# Designing a nanobody against a LAGLIDADG homing endonuclease domain protein

The target is a homing endonuclease LAGLIDADG domain-containing protein from the TACK group.

Target sequence: MNRREAYRLICRMVEREYADIVQKTNFNEESARIYLTDGSFLEIWLYKHENLMEKYAFHWERRHINGKIFRHDNAPHAKWRRVKTFPKHFHNENESNVIESQIPDDPILATKHFLNFIRKFLKKRESHNNRRLTLPR

Starting nanobody, numbered sequentially: QVQLQESGGGLVQAGGSLRLSCAASGITFSRALLAWYRQTPGKQRERIAIIPSEGVINYVDSVKGRFTISRDDAKNTMYLQMNSLIPEDTAVYYCNLLKFGPFGREDFWGRGTQVTVSS

A model of the two together, with the target as the first chain:
């Protein structure tokens, strides 16, 4: 299965199973993009050799919302060699804050794993924002 | 070779307007996150407006209602319409492009254009 077909399956699954946080999806030859209801998006970039995912990036872009990014990727950069899940690693809130990545290597399961994290993050942010609307600055 | 080139800066009286442009070569805006930043001497560069390829446009409070960011992806050009300018808007204005490509995340910056607002 080529990466375009993988993107199509991901987008269909996401629209079916994550409709509560997903506004829309699209994809092209390069990547899949999942637009979230808070105005952020998840970019999924896959590089496959035959049917195996060799390289990937799952990038949650929030800089236009709150200045933050979140990304799982498996680029074997020597700087991250001490990360327990190397070559997998997770950029948590910015490029330099790197921790273990627990996503599976299967792109559909990885997307679900990251979207579950995103859903939890968005629910927590909604509760916090509701409190701020009822309090003075 | 990727280049971002700002234009449209200059000297303007308070209450006046300017329109900044940022033209890109060597890269397309397709799916890119675009932003305007500004910097005054001795301060860190501040993001003032950000526009994704689709979705929510965001402004800092100090420019809301006065500045409008827009993009024309067919012309590979981003704009900043600046109205009701005040002396505090005096800064170097930088265009920023973020794109996710086959080698990961890439940030590109223009060289900046000076905006000076006289009282």
């Amino acid at each position: 299965m080529n990466r375009r077909e993988a993107y199509r399956l991901i987008c269909r699954m996401v629209e079916r199973e994550y409709a509560d946080i997903v506004q829309k999806t699209n994809f092209n030859e390069e990547s899949a993009r999942i637009y979230l209801t808070d105005g952020s998006f998840l970019e999924i970039w896959l590089y496959k050799h035959e049917n195996l995912m060799e390289k990937y990036a799952f990038h949650w872009e929030r800089r236009h919302i709150n200045g933050k990014i979140f990304r799982h990727d498996n680029a074997p950069h020597a700087k991250w060699r001490r990360v327990k899940t190397f070559p997998k690693h997770f950029h948590n809130e910015n490029e330099s804050n790197v921790i273990e990545s627990q996503i599976p290597d299967d792109p559909i399961l990885a997307t679900k794993h990251f979207l579950n994290f995103i859903r939890k993050f968005l629910k927590k942010r909604e509760s916090h924002n509701n409190r701020r609307l009822t309090l003075p600055r | 070779q990727v280049q971002l080139q700002e234009s449209g800066g200059g000297l303007v009286q308070a209450g006046g307007s300017l329109r900044l442009s940022c033209a890109a070569s060597g890269i397309t805006f397709s799916r890119a996150l675009l932003a305007w930043y500004r910097q005054t001497p001795g301060k860190q560069r501040e993001r003032i407006a950000i526009i994704p390829s689709e979705g929510v446009i965001n402004y800092v409070d100090s420019v809301k209602g006065r500045f409008t960011i827009s993009r024309d992806d067919a012309k590979n050009t981003m704009y900043l319409q600046m109205n009701s300018l005040i002396p505090e808007d005096t800064a170097v204005y930088y265009c920023n492009l973020l794109k996710f490509g086959p080698f990961g995340r890439e940030d590109f910056w223009g060289r900046g254009t000076q905006v000076t607002v006289s009282s």

All structures and binding changes here are computational predictions, not measurements.

## G101R

What happens when the nanobody's CDR3 loop trades a glycine for arginine? The variant is predicted to bind better and becomes the best design so far. Either residue only grazes the target's Trp45, but the pose shifts. The nanobody's Phe100 leaves the target's Ala57 and gains Phe41 and Glu61, while its Arg105 moves away from the target's Arg71 and Glu95. The benefit may therefore be indirect.

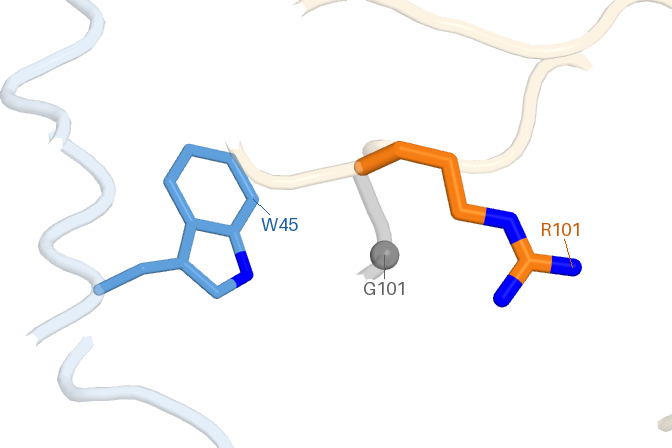
G101R near Trp45, with the old side chain gray, the new one orange and target residues blue. The close-ups each come from a single predicted structure, whose polar contacts are dashed; the text follows the consensus of the predictions, so the two can differ.

## E54D

Can CDR2 use a shorter acidic side chain? This replacement is expected to hurt. Like glutamate, aspartate forms a salt bridge with the target's Lys24 and rests against Tyr35. Elsewhere, the nanobody's Leu33 loses the target's His64, but the local contacts offer no explanation.

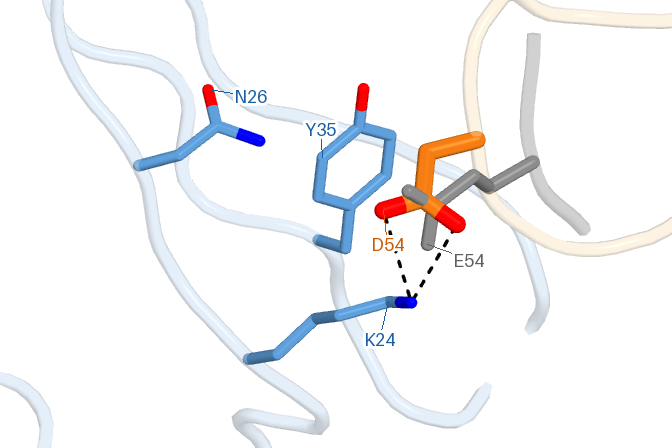
E54D beside the target's Lys24, Asn26 and Tyr35.

## R31D and N58T

How does a charge reversal in CDR1 fare alongside a threonine in CDR2? The pair is predicted to bind far worse, and no reliable placement emerges. The nanobody's Arg31 had hydrogen bonds to the target's Asn26, Ser31 and Arg33, plus a salt bridge with Glu43, which aspartate could repel. Its Asn58 hydrogen-bonded to the target's His64 backbone. Either replacement could be responsible.

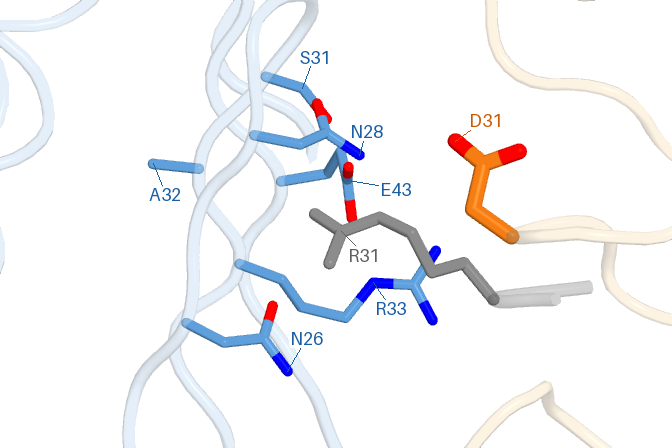
R31D among target residues including Asn26, Ser31, Arg33 and Glu43.

## R101L

Would leucine suit CDR3 position 101? Predicted binding is weaker, so arginine stays. Both side chains merely brush the target's Trp45, leaving the difference unexplained.

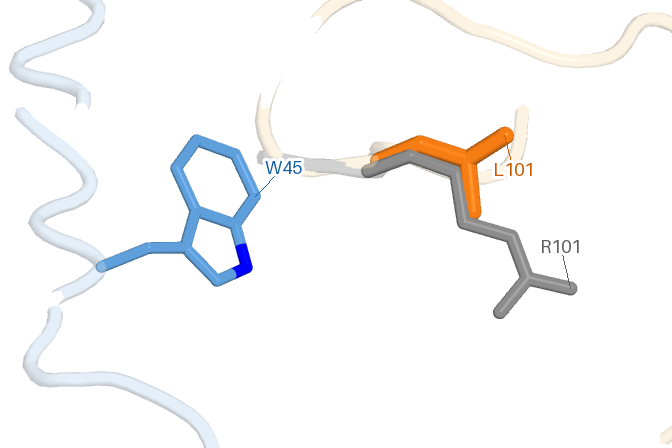
R101L near the target's Trp45.

## L33I

Does it matter where this hydrophobic side chain in CDR1 branches? The isoleucine variant is predicted to bind worse. Leucine lies against the target's His64, whereas isoleucine meets Phe41 and Glu61 instead. Leucine's shape may be better for reaching the histidine ring.

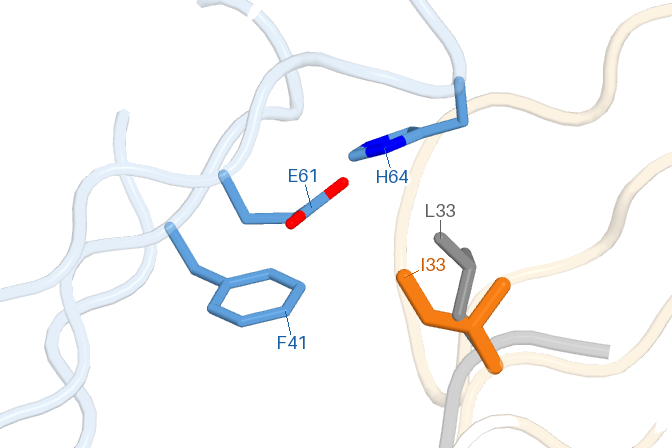
L33I with the target's Phe41, Glu61 and His64.

## L98I and P102A

What about changing two nonpolar residues in CDR3? Together they are expected to hurt. Isoleucine loses leucine's faint contact with the target's Arg63. Alanine keeps the target's Trp45 but gives up Tyr47, which proline also touched. Thinner packing is a plausible cause, though the two effects cannot be separated.

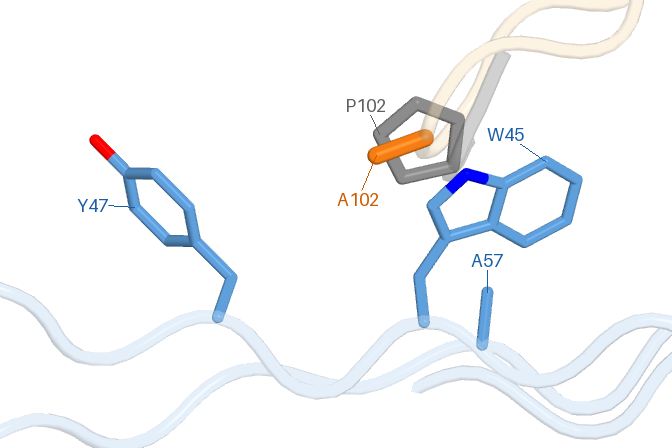
P102A beside the target's Trp45, Tyr47 and Ala57.

## L33K

Can CDR1 position 33 take a positive charge? Lysine is predicted to bind much more weakly, and the nanobody cannot be placed with confidence. Where leucine offered the target's His64 a nonpolar surface, lysine may force a charge into a poorly hydrated space.

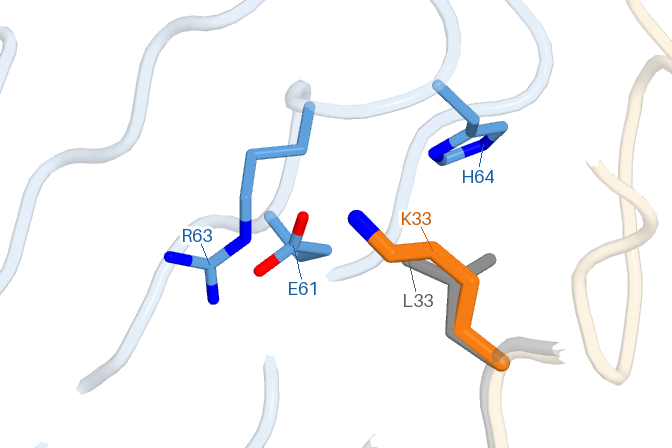
L33K laid onto the earlier design's pose, near the target's Glu61, Arg63 and His64.

## I50R and V56Q

How does CDR2 respond to two longer, polar side chains? Modelled binding is far worse, with no dependable pose. The nanobody's Ile50 sat against the target's His64, and its Val56 against Gly39. These close contacts may leave little room for bulkier polar groups, but neither replacement is tested alone.

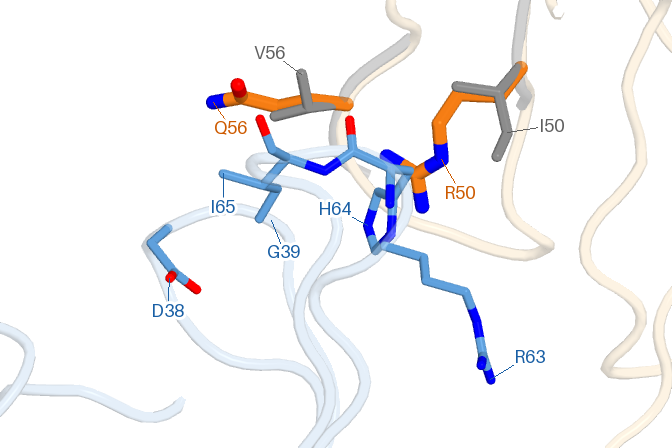
V56Q and I50R laid onto the earlier design's pose, near target residues including Gly39, Arg63 and His64.

## E54H and P102G

What does histidine in CDR2 do together with glycine in CDR3? The variant is predicted to bind more weakly. Histidine gains a hydrogen bond to the target's Gln23 but forfeits the Lys24 salt bridge. Glycine only skims the target's Trp45 and Tyr47, where proline sat firmly, and may loosen the loop. Either loss could outweigh the new bond.

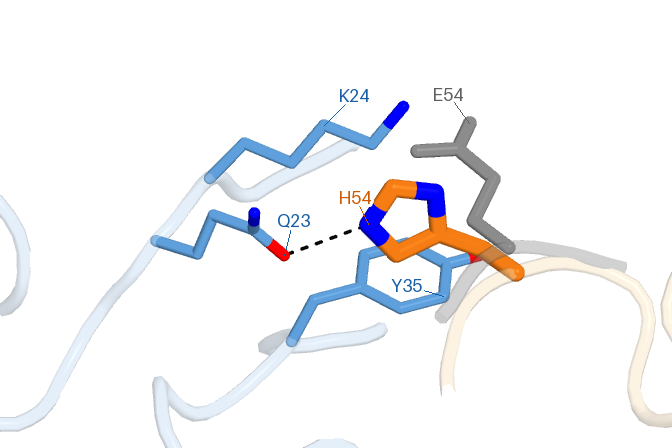
E54H with the target's Gln23, Lys24 and Tyr35.

## R105S

And if CDR3's Arg105 shrinks to serine? This variant is predicted to bind far more tightly and takes over as the best design so far. The arginine pressed against the target's Arg63, putting like charges together, while serine touches it only lightly. Relief from that repulsion probably explains the gain.

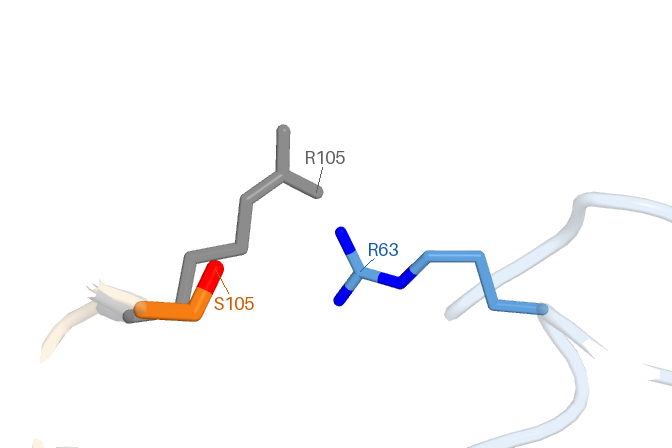
R105S next to the target's Arg63.

## R31H

Can histidine stand in for CDR1's Arg31? It is expected to hurt badly. A backbone hydrogen bond with the target's Arg33 survives, but the bonds to Asn26 and Ser31 and the Glu43 salt bridge disappear. Histidine, shorter and mostly neutral, probably cannot span this polar patch. Arginine's own unfavorable closeness to the target's Arg33 seems a price worth paying.

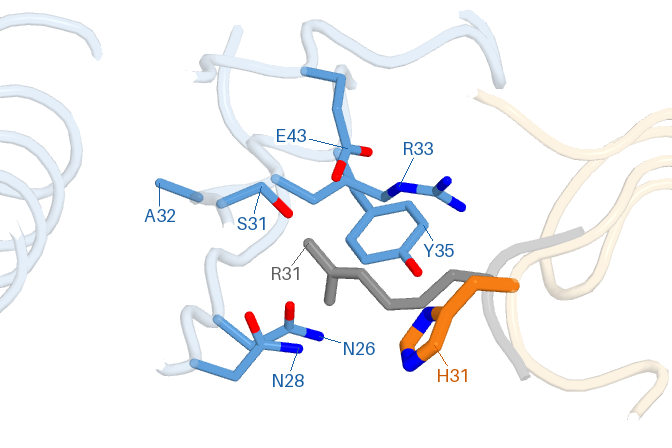
R31H among target residues including Asn26, Ser31, Arg33 and Glu43.

## F100L and F103L

What follows when both CDR3 phenylalanines become leucines? The pair is predicted to bind better, and both replacements are carried forward. Leu100 keeps the target's Phe41, Trp45 and Glu61 but loses His59. Leu103 keeps Ala75 while releasing Lys55, Ala57 and Asp73. Meanwhile, the nanobody's framework Arg47 gains a hydrogen bond to the target's Arg63 backbone. Smaller side chains may let the nanobody settle more comfortably, though neither can be credited alone.

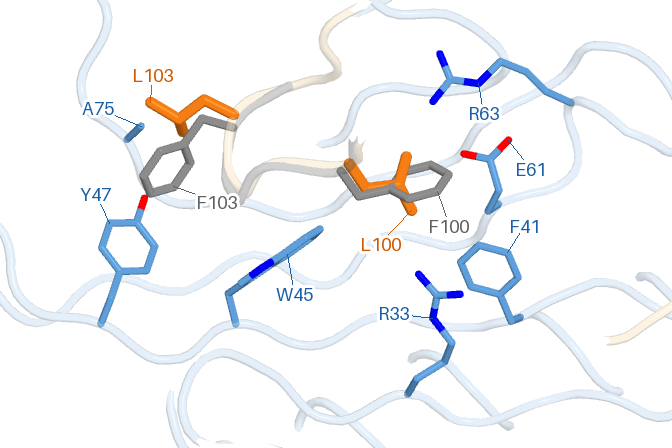
F100L and F103L with target residues including Phe41, Trp45, Glu61 and Ala75.

## S105D

How does a negative charge fare at CDR3 position 105? Predicted binding is about the same, and serine stays. In the best design so far, serine hydrogen-bonds to the target's Arg63. Aspartate makes a salt bridge there but also approaches the target's Glu95, so attraction and repulsion may cancel.

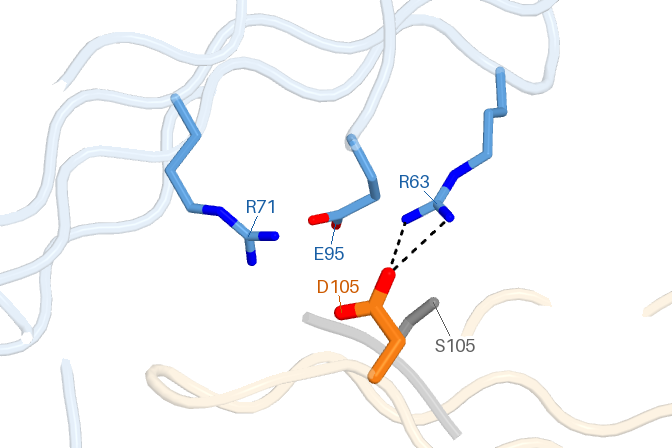
S105D near the target's Arg63, Arg71 and Glu95.

## L98R

Is arginine a match for CDR3 position 98? The variant is predicted to bind worse. Both leucine and arginine lie against the target's Arg63, but arginine brings a like charge. The likely repulsion echoes that of the nanobody's former Arg105.

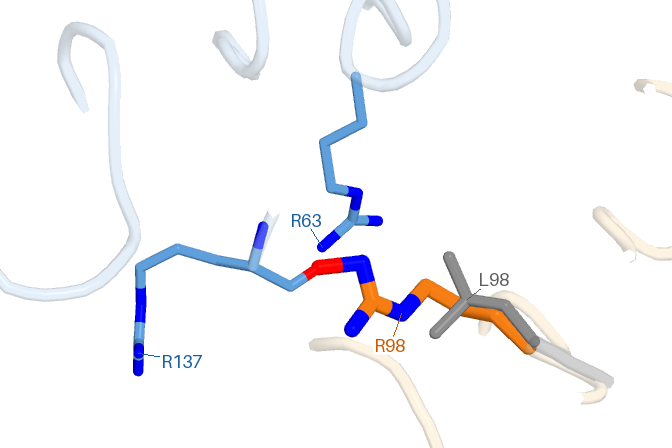
L98R with the target's Arg63 and Arg137.

## R101G

What if CDR3 position 101 returns to glycine? Modelled binding is essentially unchanged, so arginine remains. Glycine swaps a glancing contact with the target's Trp45 for a backbone hydrogen bond with Arg71. Arginine's earlier advantage may have depended on neighboring loop residues that have since changed.

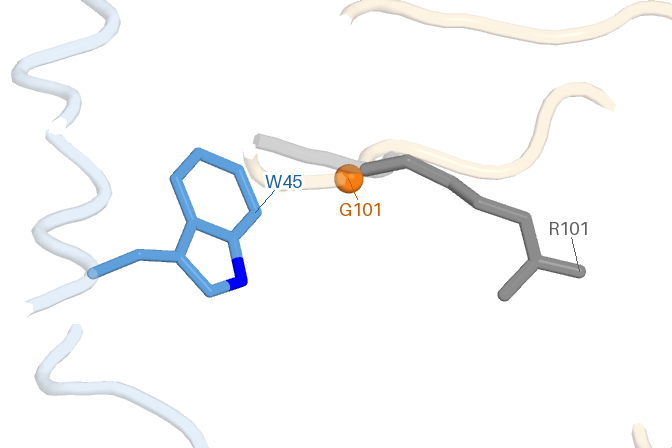
R101G near the target's Trp45.

## V56F and R101D

How do an aromatic ring in CDR2 and an acid in CDR3 combine? They are predicted to bind far more weakly. Phenylalanine still meets the target's Gly39, and aspartate still just grazes Trp45. However, the nanobody's Arg47 and Asn58 lose their hydrogen bonds to the target's backbone at Arg63 and His64. The bulky ring might pry this region apart, but the aspartate could also contribute.

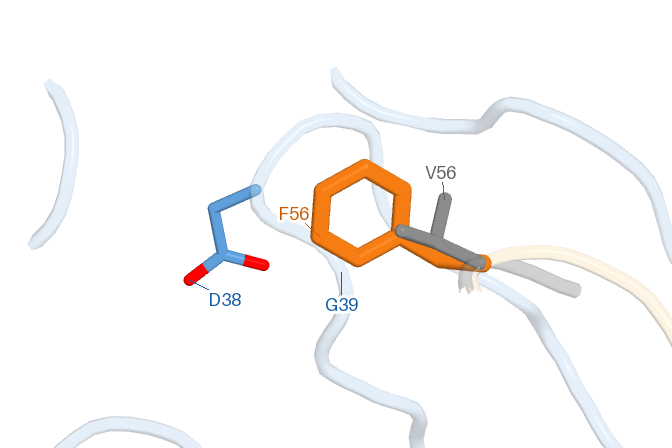
V56F near the target's Asp38 and Gly39, with the old nanobody laid onto the new pose.

## What this target wants

The best design overall carries F100L, G101R, F103L and R105S. It has a confidently modelled interface and is predicted to bind far better than the starting nanobody.

Final sequence: QVQLQESGGGLVQAGGSLRLSCAASGITFSRALLAWYRQTPGKQRERIAIIPSEGVINYVDSVKGRFTISRDDAKNTMYLQMNSLIPEDTAVYYCNLLKLRPLGSEDFWGRGTQVTVSS

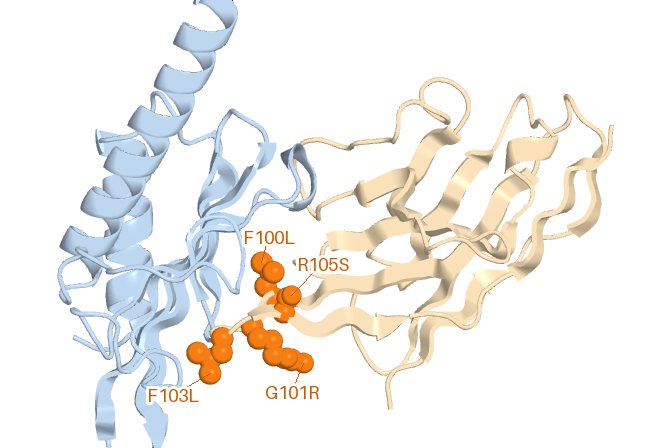
The final complex, with the target pale blue, the nanobody pale orange and side chains that differ from the start as orange spheres.

In CDR1, the predictions favor arginine at 31, reaching the target's Asn26, Ser31 and Glu43. They favor leucine at 33, which in the final design touches the target's Phe41, Glu61 and His64.

In CDR2, they prefer glutamate to aspartate at 54, opposite the target's Lys24, while the nanobody's Ser53 hydrogen-bonds to the target's Arg33 and Tyr35. Keeping the nanobody's compact, nonpolar Ile50 and Val56 and its hydrogen-bonding Asn58 also looks prudent, although these are changed only in paired replacements.

In CDR3, they favor leucines at 100 and 103 as a pair and, tentatively, proline at 102 against the target's Trp45 and Tyr47. Position 101 accepts arginine or glycine in the final loop. Facing the target's Arg63, they favor leucine at 98 and a small polar residue, serine or aspartate, at 105.

Above all, the predictions argue against losing the nanobody's Arg31, putting lysine at 33, or placing a positively charged side chain against the target's Arg63.